# Reading a nanobody interface with a Rhodobacterales toxin

The surface this nanobody covers is mostly helical, with a little strand alongside, and mixes hydrophobic side chains with charged ones. It belongs to a Rhodobacterales toxin, possibly one domain of the full protein.

Target: MPEIKFTNAARRDLKSIFTYSTRKWGQQQAKRYADQLFVHVEKIASDAVFSKNIPSTPRDLRQSSVGRHLIIFEQTDGQILIVRVLHEAMDITRHIGQSD

Starting nanobody: QVQLVESGGGVVQTGDSLMLSCTVSGHTSSVNVMGWFRQTPRKQREFVAAIMVITDLTIYGNSVKGRFTVSRDNAKNMVYLRMNSLKPEDTAVYFCAVSSSIRLSLFDNPDLWYWGQGTQVTVSS

Here is the predicted structure of the unmutated complex.
Amino acid sequence: MPEIKFTNAARRDLKSIFTYSTRKWGQQQAKRYADQLFVHVEKIASDAVFSKNIPSTPRDLRQSSVGRHLIIFEQTDGQILIVRVLHEAMDITRHIGQSD
Amino acid sequence: QVQLVESGGGVVQTGDSLMLSCTVSGHTSSVNVMGWFRQTPRKQREFVAAIMVITDLTIYGNSVKGRFTVSRDNAKNMVYLRMNSLKPEDTAVYFCAVSSSIRLSLFDNPDLWYWGQGTQVTVSS
């Protein structure tokens, strides 16, 4: 099973999601949703969930849907790097730093 | 094997602040969360606070929310508990604890944790 790492941006995304979820639905529901996201990350690492390439990016990035979010990640030899955790309505290319 | 050493306990007055620290050593590669529980003689161990190693997400028990802060030093494998506005009801043995679980909804399950020896905190009127 590959090593799972998070970029600083992905960590900030998770903190924002948890803060928002706590304010909207309370801490117990926010914990359950965070658990859903982390379980999905483990499934990405074990190649147990659907994912697809993100076209037109400068890196070989992949996406996988869970709940209301998209996990944006890069897979390399022995490592899964979680790059972002974006709301499903967001424009992926604007939020992952694509050059003009 | 993981070793946990708590420090910083003692006797303080109502309204005081106190900081506990815990050094986590040994086989720490499987430690995914660090945290604190407390116990009084008549109750089961109560979840106080935890911080996830990978994400720095923090979770607090309802009785300490807004008064206590959990933090860690990544380089030193240390976890801290800053306790503000202490009340006599906070008097307890405080345990440092670690777990390999990443399930936030399970953090209040004492069976998932490896425990330190505890440090006494006593809050006088």

The binder's CDR2 loop lies against target Phe6, Phe18 and Phe38, while CDR3 reaches from target Lys31 past Asp35 to Glu42. Numbering is sequential along each chain, not an antibody scheme; every target residue discussed is below 50 and every binder residue above. All structures and outcomes here are computed, not measured. Each mutant is built from and compared with the working design, the best so far, and its mutations carry forward only if it takes that place.

## Mutant 1

How does p.Met52Phe alter the interaction with the target?

Prediction: The interaction is diminished. Met52 in CDR2 rests against target Phe38, and the mutant cannot be placed reliably. A rigid ring may fit poorly where flexible methionine can adapt.

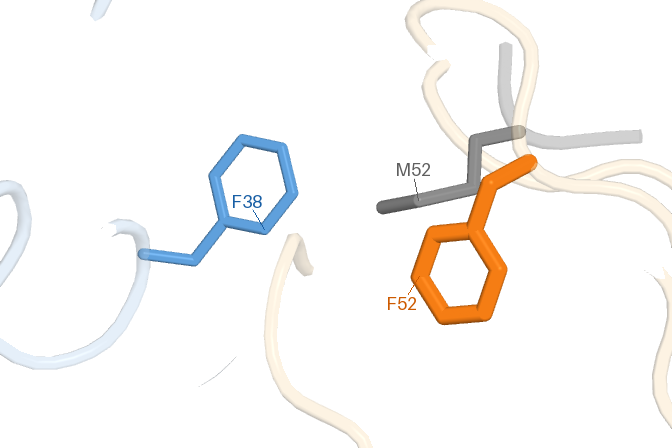
p.Met52Phe beside target Phe38, with the old side chain gray, the new one orange and target residues blue, as in all close-ups. In every panel, a dashed line is a polar contact in that particular model; the text follows the consensus of the predictions, so the two can differ.

## Mutant 2

Does p.Ser105Gly deserve priority when choosing binders to make?

Prediction: No, expected binding falls. Ser105 in CDR3 hydrogen-bonds to target Asp35 through both backbone and side chain, and glycine keeps only the backbone bond. The binder moves, and Thr55 and Leu57 leave target Phe38. A new salt bridge from Arg103 to target Glu42 apparently does not compensate.

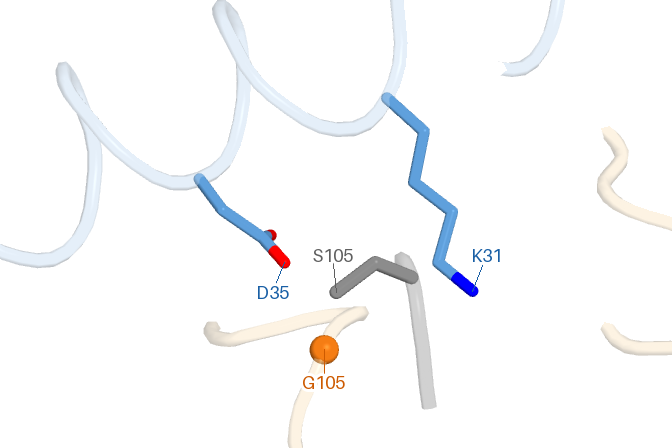
p.Ser105Gly with target Lys31 and Asp35.

## Mutant 3

Does p.Leu57Asn outperform the working design?

Prediction: No, modelled binding is on par, so Leu57 stays. In this CDR2 position, asparagine still meets target Lys15 and Phe18 but gives up Phe38. Leucine's contact with that ring seems dispensable here.

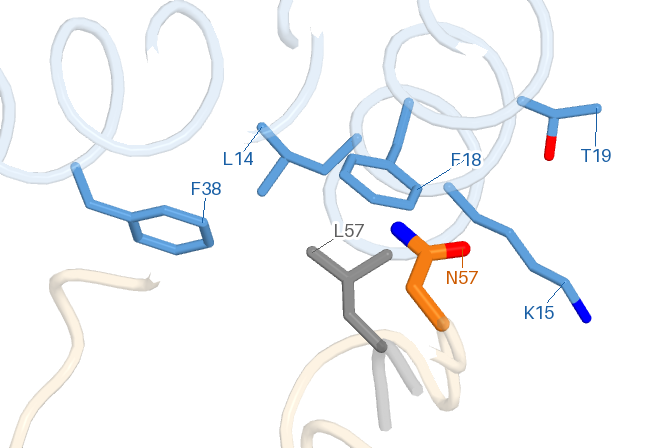
p.Leu57Asn among target Lys15, Phe18 and Phe38.

## Mutant 4

Do p.Leu104Pro and p.Ser105Thr together make a better, worse or equivalent binder?

Prediction: A far better binder, and the new working design. In CDR3, Pro104 loses leucine's backbone hydrogen bond to target Asp35, but keeps Lys31 and Phe38 and adds close contact with Ala34 and Asp35. Thr105 retains serine's hydrogen bonds to target Asp35 and also leans against Lys31 and Arg32.

Proline may stiffen the loop while threonine's methyl group fills space, but this mutant cannot divide the credit.

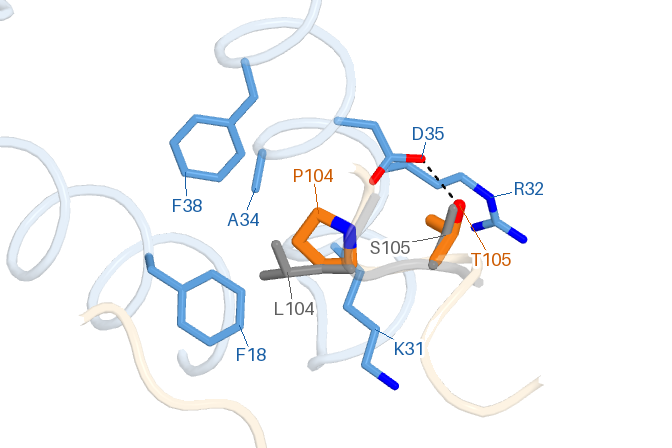
p.Leu104Pro and p.Ser105Thr beside target Lys31, Arg32, Ala34, Asp35 and Phe38.

## Mutant 5

How does a mutant with p.Ile54Met and p.Thr105Gln bind compared with the working design?

Prediction: It binds far more weakly. Met54 in CDR2 preserves isoleucine's contacts with target Phe6 and Arg11. Gln105 loses the side-chain hydrogen bond to target Asp35 and the contact with Lys31, although binder Asp108 now pairs with that lysine. This points toward position 105, without clearing Met54.

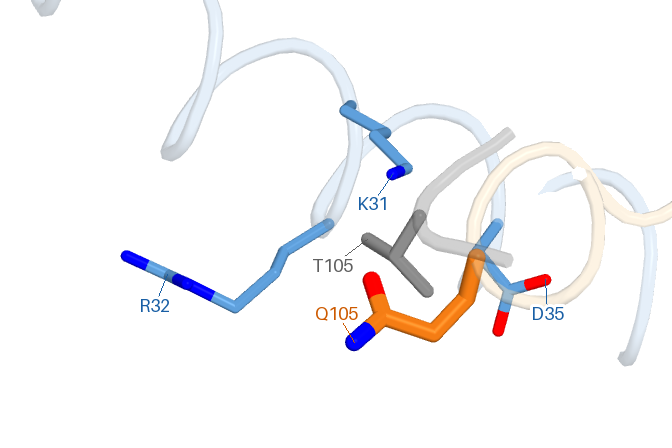
p.Thr105Gln with target Lys31, Arg32 and Asp35.

## Mutant 6

Where does p.Ile54Leu with p.Pro104Ser belong: stronger, weaker or unchanged?

Prediction: A much weaker binder. No dependable binding arrangement emerges. Serine lacks the ring that sits against target Ala34 and Phe38, while leucine changes the shape facing target Phe6. Either could contribute.

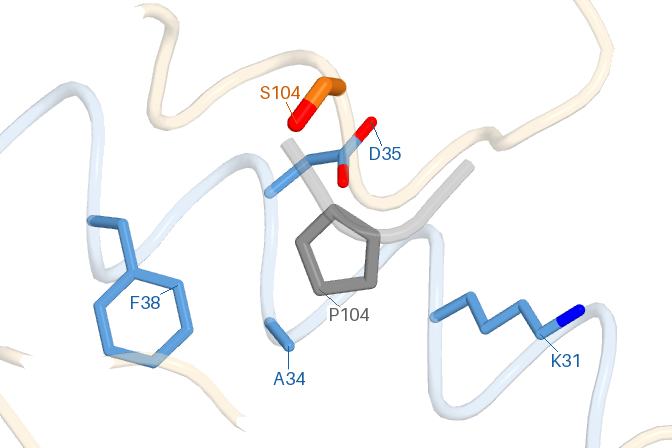
p.Pro104Ser, laid onto the earlier design's pose, with target Lys31, Ala34, Asp35 and Phe38.

## Mutant 7

What does p.Pro104Tyr do to the interaction?

Prediction: It is greatly diminished. Tyrosine restores the backbone hydrogen bond to target Asp35 but loses proline's contact with Phe38. Binder Met52 and Leu57 also leave that ring, suggesting that bulk here pries the neighbouring loop away.

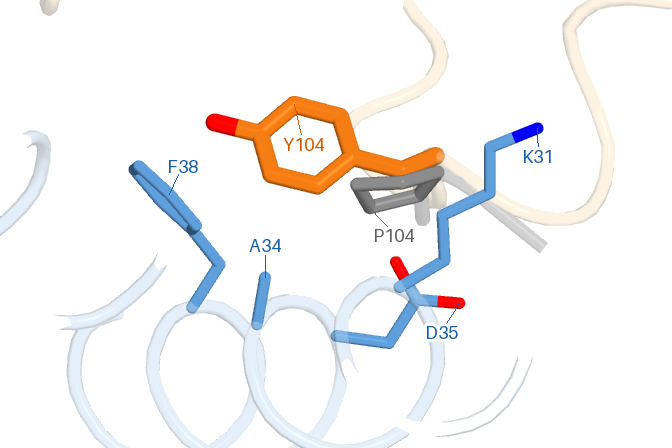
p.Pro104Tyr with target Lys31, Ala34, Asp35 and Phe38.

## Mutant 8

Should p.Ile59Pro be prioritized?

Prediction: No, expected binding drops sharply. Ile59 in CDR2 lies against target Phe18, whereas proline meets Lys31 instead. Losing that hydrophobic contact is a plausible cause, and proline may also distort the backbone.

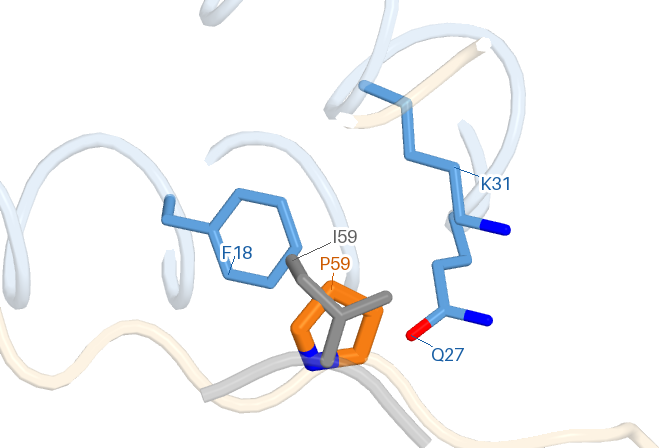
p.Ile59Pro with target Phe18, Gln27 and Lys31.

## Mutant 9

Does combining p.Leu57Tyr and p.Arg103Asn beat the working design?

Prediction: No, it underperforms by a wide margin. Tyr57 keeps target Phe18 but trades Phe38 for Lys31 and a hydrogen bond to Asp35. In CDR3, Asn103 touches target Glu42, giving up arginine's Asp35 salt bridge and Val39 contact. The binder settles differently, with Ile59 off target Phe18, and neither mutation can be blamed alone.

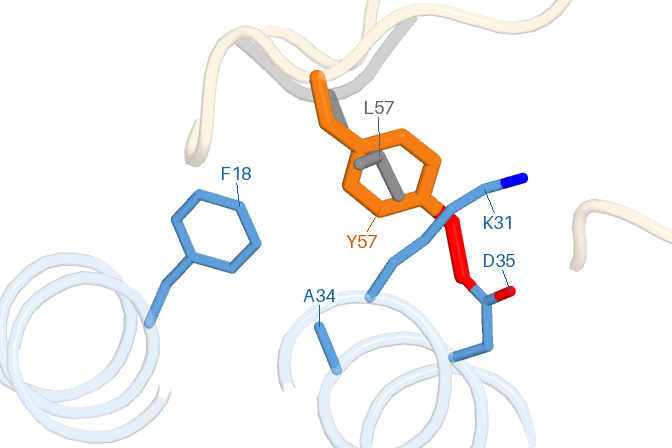
p.Leu57Tyr with target Phe18, Lys31 and Asp35, the old binder laid onto the new pose.

## Mutant 10

Is the pairing of p.Thr55Tyr and p.Leu57Phe better, worse or equivalent?

Prediction: A far worse binder. Thr55 in CDR2 nestles among target Phe6, Leu14 and Phe38; tyrosine leaves Phe6 and reaches Lys15 and Phe18. Phe57 keeps target Phe18 but loses Phe38. Binder Ile59 and Pro104 also lose their aromatic partners, so the new rings together probably crowd this patch.

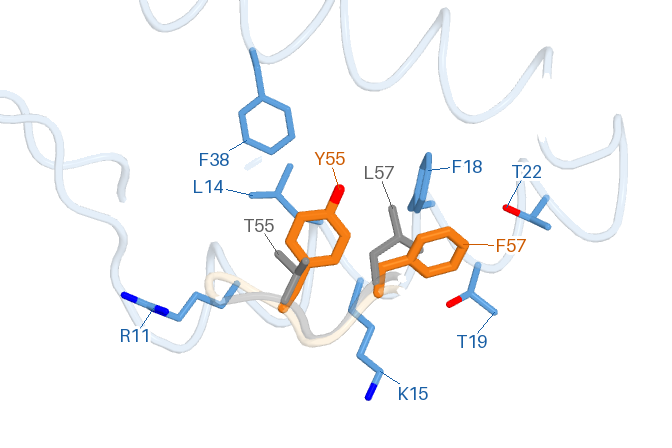
p.Thr55Tyr and p.Leu57Phe near target Leu14, Lys15, Phe18 and Phe38, the old binder laid onto the new pose.

## Mutant 11

How does p.Arg103His compare with the working design in binding?

Prediction: It binds more weakly. Arginine lies along target Val39 and forms a salt bridge with Asp35, while histidine only grazes them. Binder Pro104 also loses target Ala34 and Asp35. Shorter and mostly uncharged, histidine appears unable to hold this part of CDR3 close.

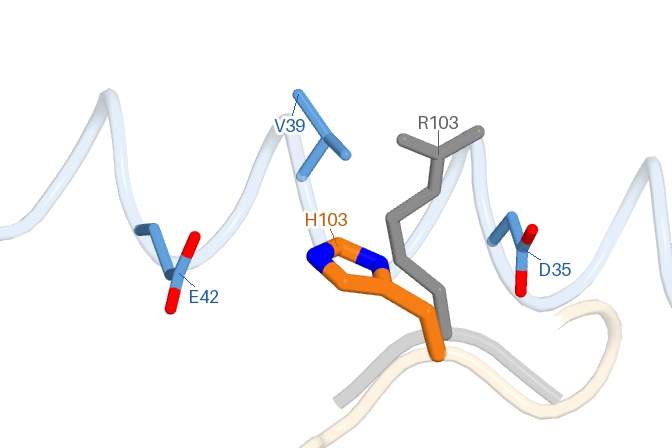
p.Arg103His with target Asp35, Val39 and Glu42.

## Mutant 12

Is p.Ile59Lys stronger, weaker or no change?

Prediction: A much weaker binder. The model finds no convincing placement. Lysine puts a charge where isoleucine covers target Phe18, near the positive Lys31, which may be unfavorable on both counts.

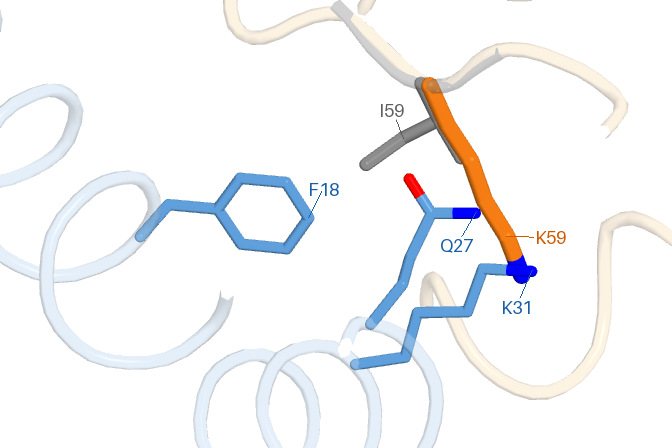
p.Ile59Lys, laid onto the earlier design's pose, with target Phe18, Gln27 and Lys31.

## Mutant 13

How does p.Ile54Arg change the interaction?

Prediction: The interaction is enhanced, and this becomes the working design. Arginine preserves the contact with target Phe6 and the backbone hydrogen bond to Arg11, then adds contact with Ile4 and a salt bridge to Glu42. Its long stem seems to do isoleucine's job while its charged tip reaches an acid.

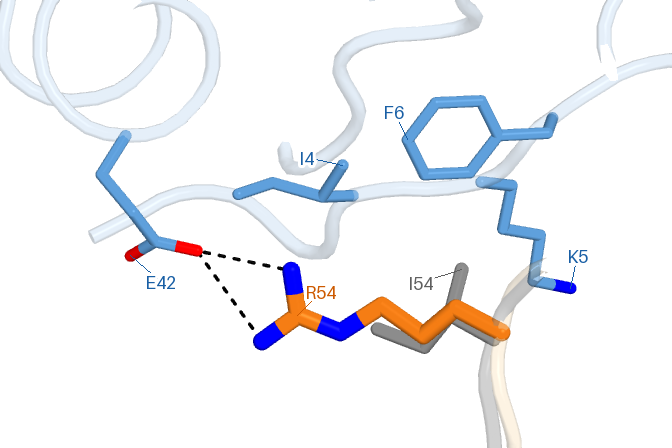
p.Ile54Arg with target Ile4, Phe6 and Glu42.

## Mutant 14

Does p.Arg103Tyr with p.Thr105Trp merit priority?

Prediction: No, expected binding falls steeply. The complex has no trustworthy model. The mutations remove the side chains that form a salt bridge and a hydrogen bond with target Asp35, and both add bulk. Their separate costs are unknown.

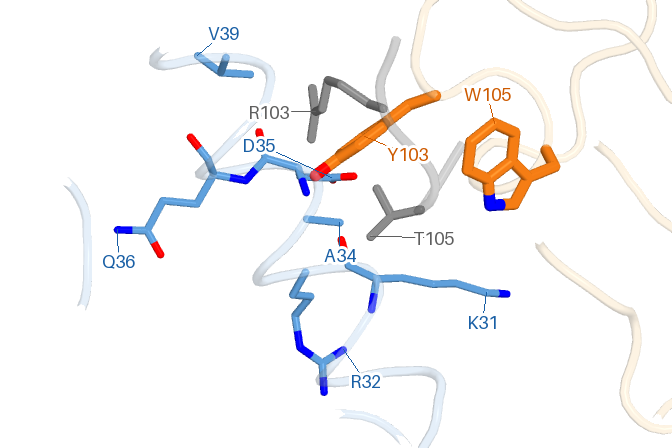
p.Arg103Tyr and p.Thr105Trp, laid onto the earlier design's pose, near target Arg32, Asp35 and Val39.

## Mutant 15

Does p.Ile59Arg bind the target better than the working design?

Prediction: No, it performs far worse. As with lysine, the binder's position is uncertain. Unlike position 54, this site faces target Phe18 with Lys31 nearby, which probably makes it a poor home for positive charge.

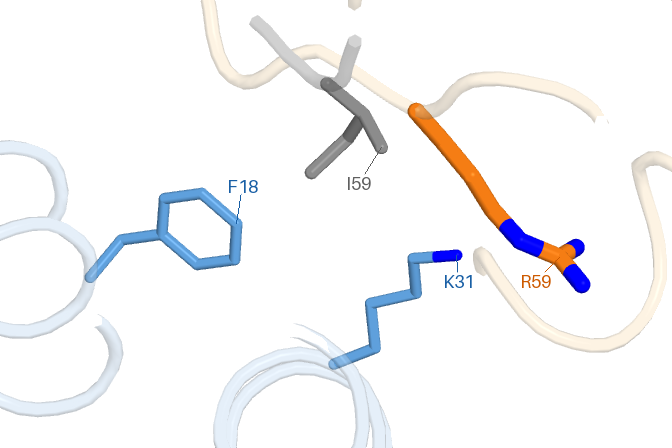
p.Ile59Arg with target Phe18 and Lys31.

## Mutant 16

Is p.Thr55Lys an improvement, a setback or equivalent?

Prediction: A far worse binder. No reliable complex is found. Threonine fits among target Phe6, Leu14 and Phe38, a hydrophobic hollow probably too tight and too nonpolar for lysine.

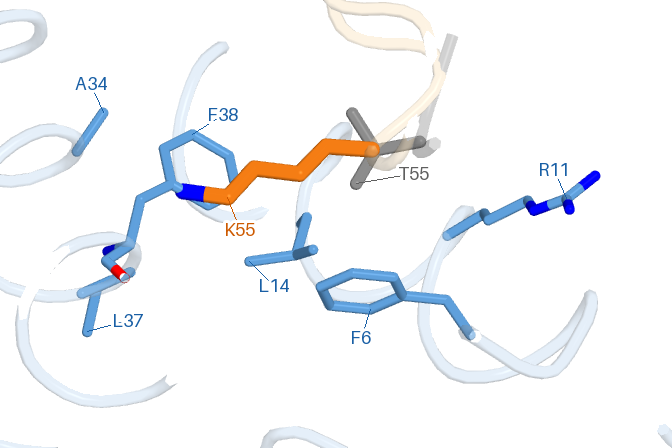
p.Thr55Lys, laid onto the earlier design's pose, with target Phe6, Leu14 and Phe38.

## Mutant 17

How does binding with p.Thr58Ala and p.Ile102Val compare with the working design?

Prediction: It binds about as well, and neither mutation is kept. Position 58 in CDR2 only brushes target Phe18 with either residue. In CDR3, Val102 keeps isoleucine's contacts with target Phe38 and Glu42. Binder Thr55 slips off target Leu14 at no evident cost.

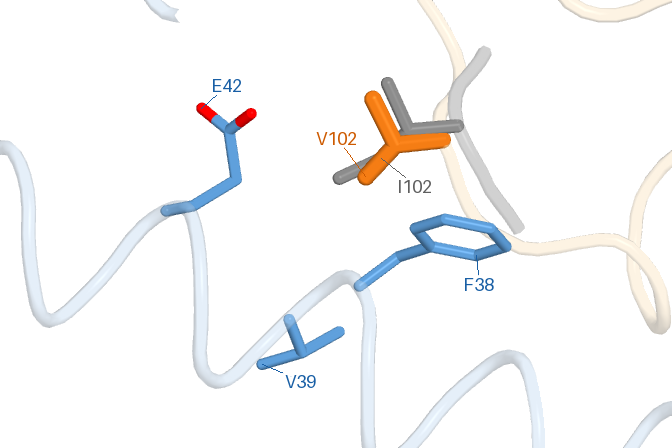
p.Ile102Val with target Phe38, Val39 and Glu42.

## Mutant 18

Which bin fits p.Asp56Ser with p.Leu57Tyr: stronger, weaker or unchanged?

Prediction: A much weaker binder. It cannot be positioned with confidence. Asp56 in CDR2 has only slight contact with target Arg11, while Leu57 meets Lys15, Phe18 and Phe38. An oversized ring at 57 would fit mutants 9 and 10, but each of these cases includes another mutation.

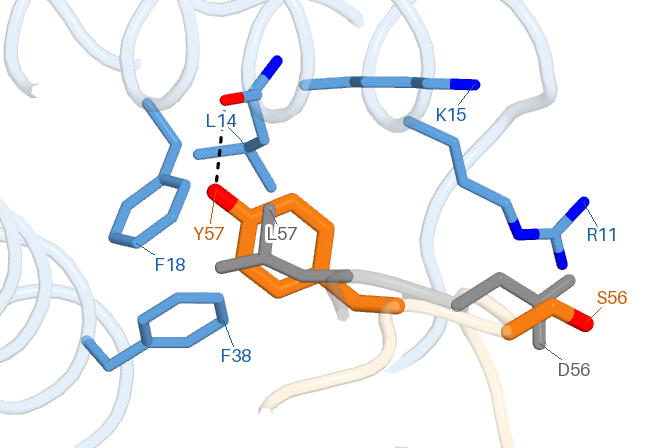
p.Asp56Ser and p.Leu57Tyr near target Arg11, Lys15, Phe18 and Phe38.

## Mutant 19

What effect does p.Pro104Met have on the interaction?

Prediction: It is diminished. Methionine gains target Phe18 and a backbone hydrogen bond to Asp35, but leaves Ala34 and Phe38, and binder Arg103 loses its salt bridge. As with tyrosine, regaining the backbone bond does not seem to repay the loss of proline's compact fit.

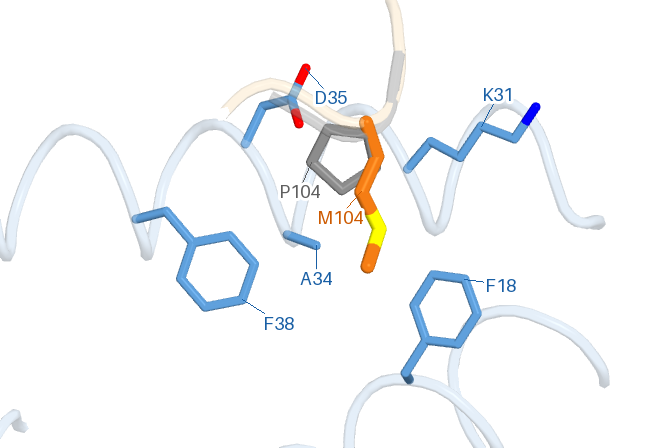
p.Pro104Met with target Phe18, Lys31, Ala34, Asp35 and Phe38.

## What this target wants

The best design is mutant 13, carrying p.Ile54Arg, p.Leu104Pro and p.Ser105Thr. It is predicted to bind far better than the starting nanobody, with a confidently modelled interface.

Final nanobody: QVQLVESGGGVVQTGDSLMLSCTVSGHTSSVNVMGWFRQTPRKQREFVAAIMVRTDLTIYGNSVKGRFTVSRDNAKNMVYLRMNSLKPEDTAVYFCAVSSSIRPTLFDNPDLWYWGQGTQVTVSS

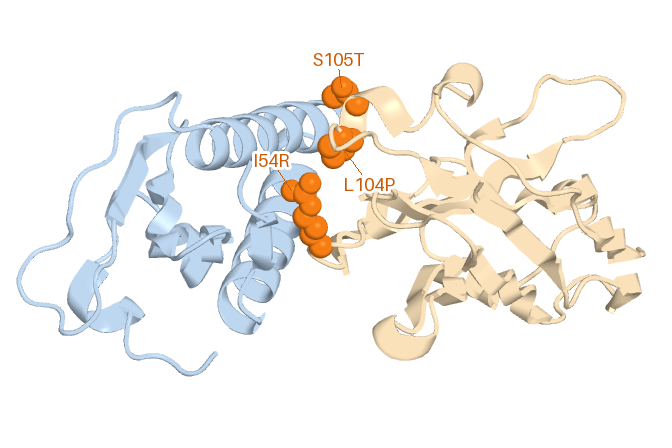
The final complex, target pale blue and binder pale orange, with side chains that differ from the start as orange spheres.

In CDR3, the predictions favor a close fit around target Asp35: long, positive Arg103 for the salt bridge, compact Pro104 against target Ala34 and Phe38, and a small hydroxyl side chain at 105, preferably threonine when paired with that proline.

In CDR2, they favor modestly sized side chains over the hydrophobic patch: flexible Met52 on target Phe38, small Thr55 among Phe6, Leu14 and Phe38, and nonpolar Ile59 on Phe18. Position 54 benefits from arginine, which reaches target Glu42. There is some latitude for asparagine at 57, and for alanine at 58 together with valine at 102.

The predictions argue against aromatic rings at 52 and 104, lysine at 55, positive charge or proline at 59, and removing the side-chain partners of target Asp35. Rings at 55, 57 and 105 also fare badly, though only tested alongside other mutations.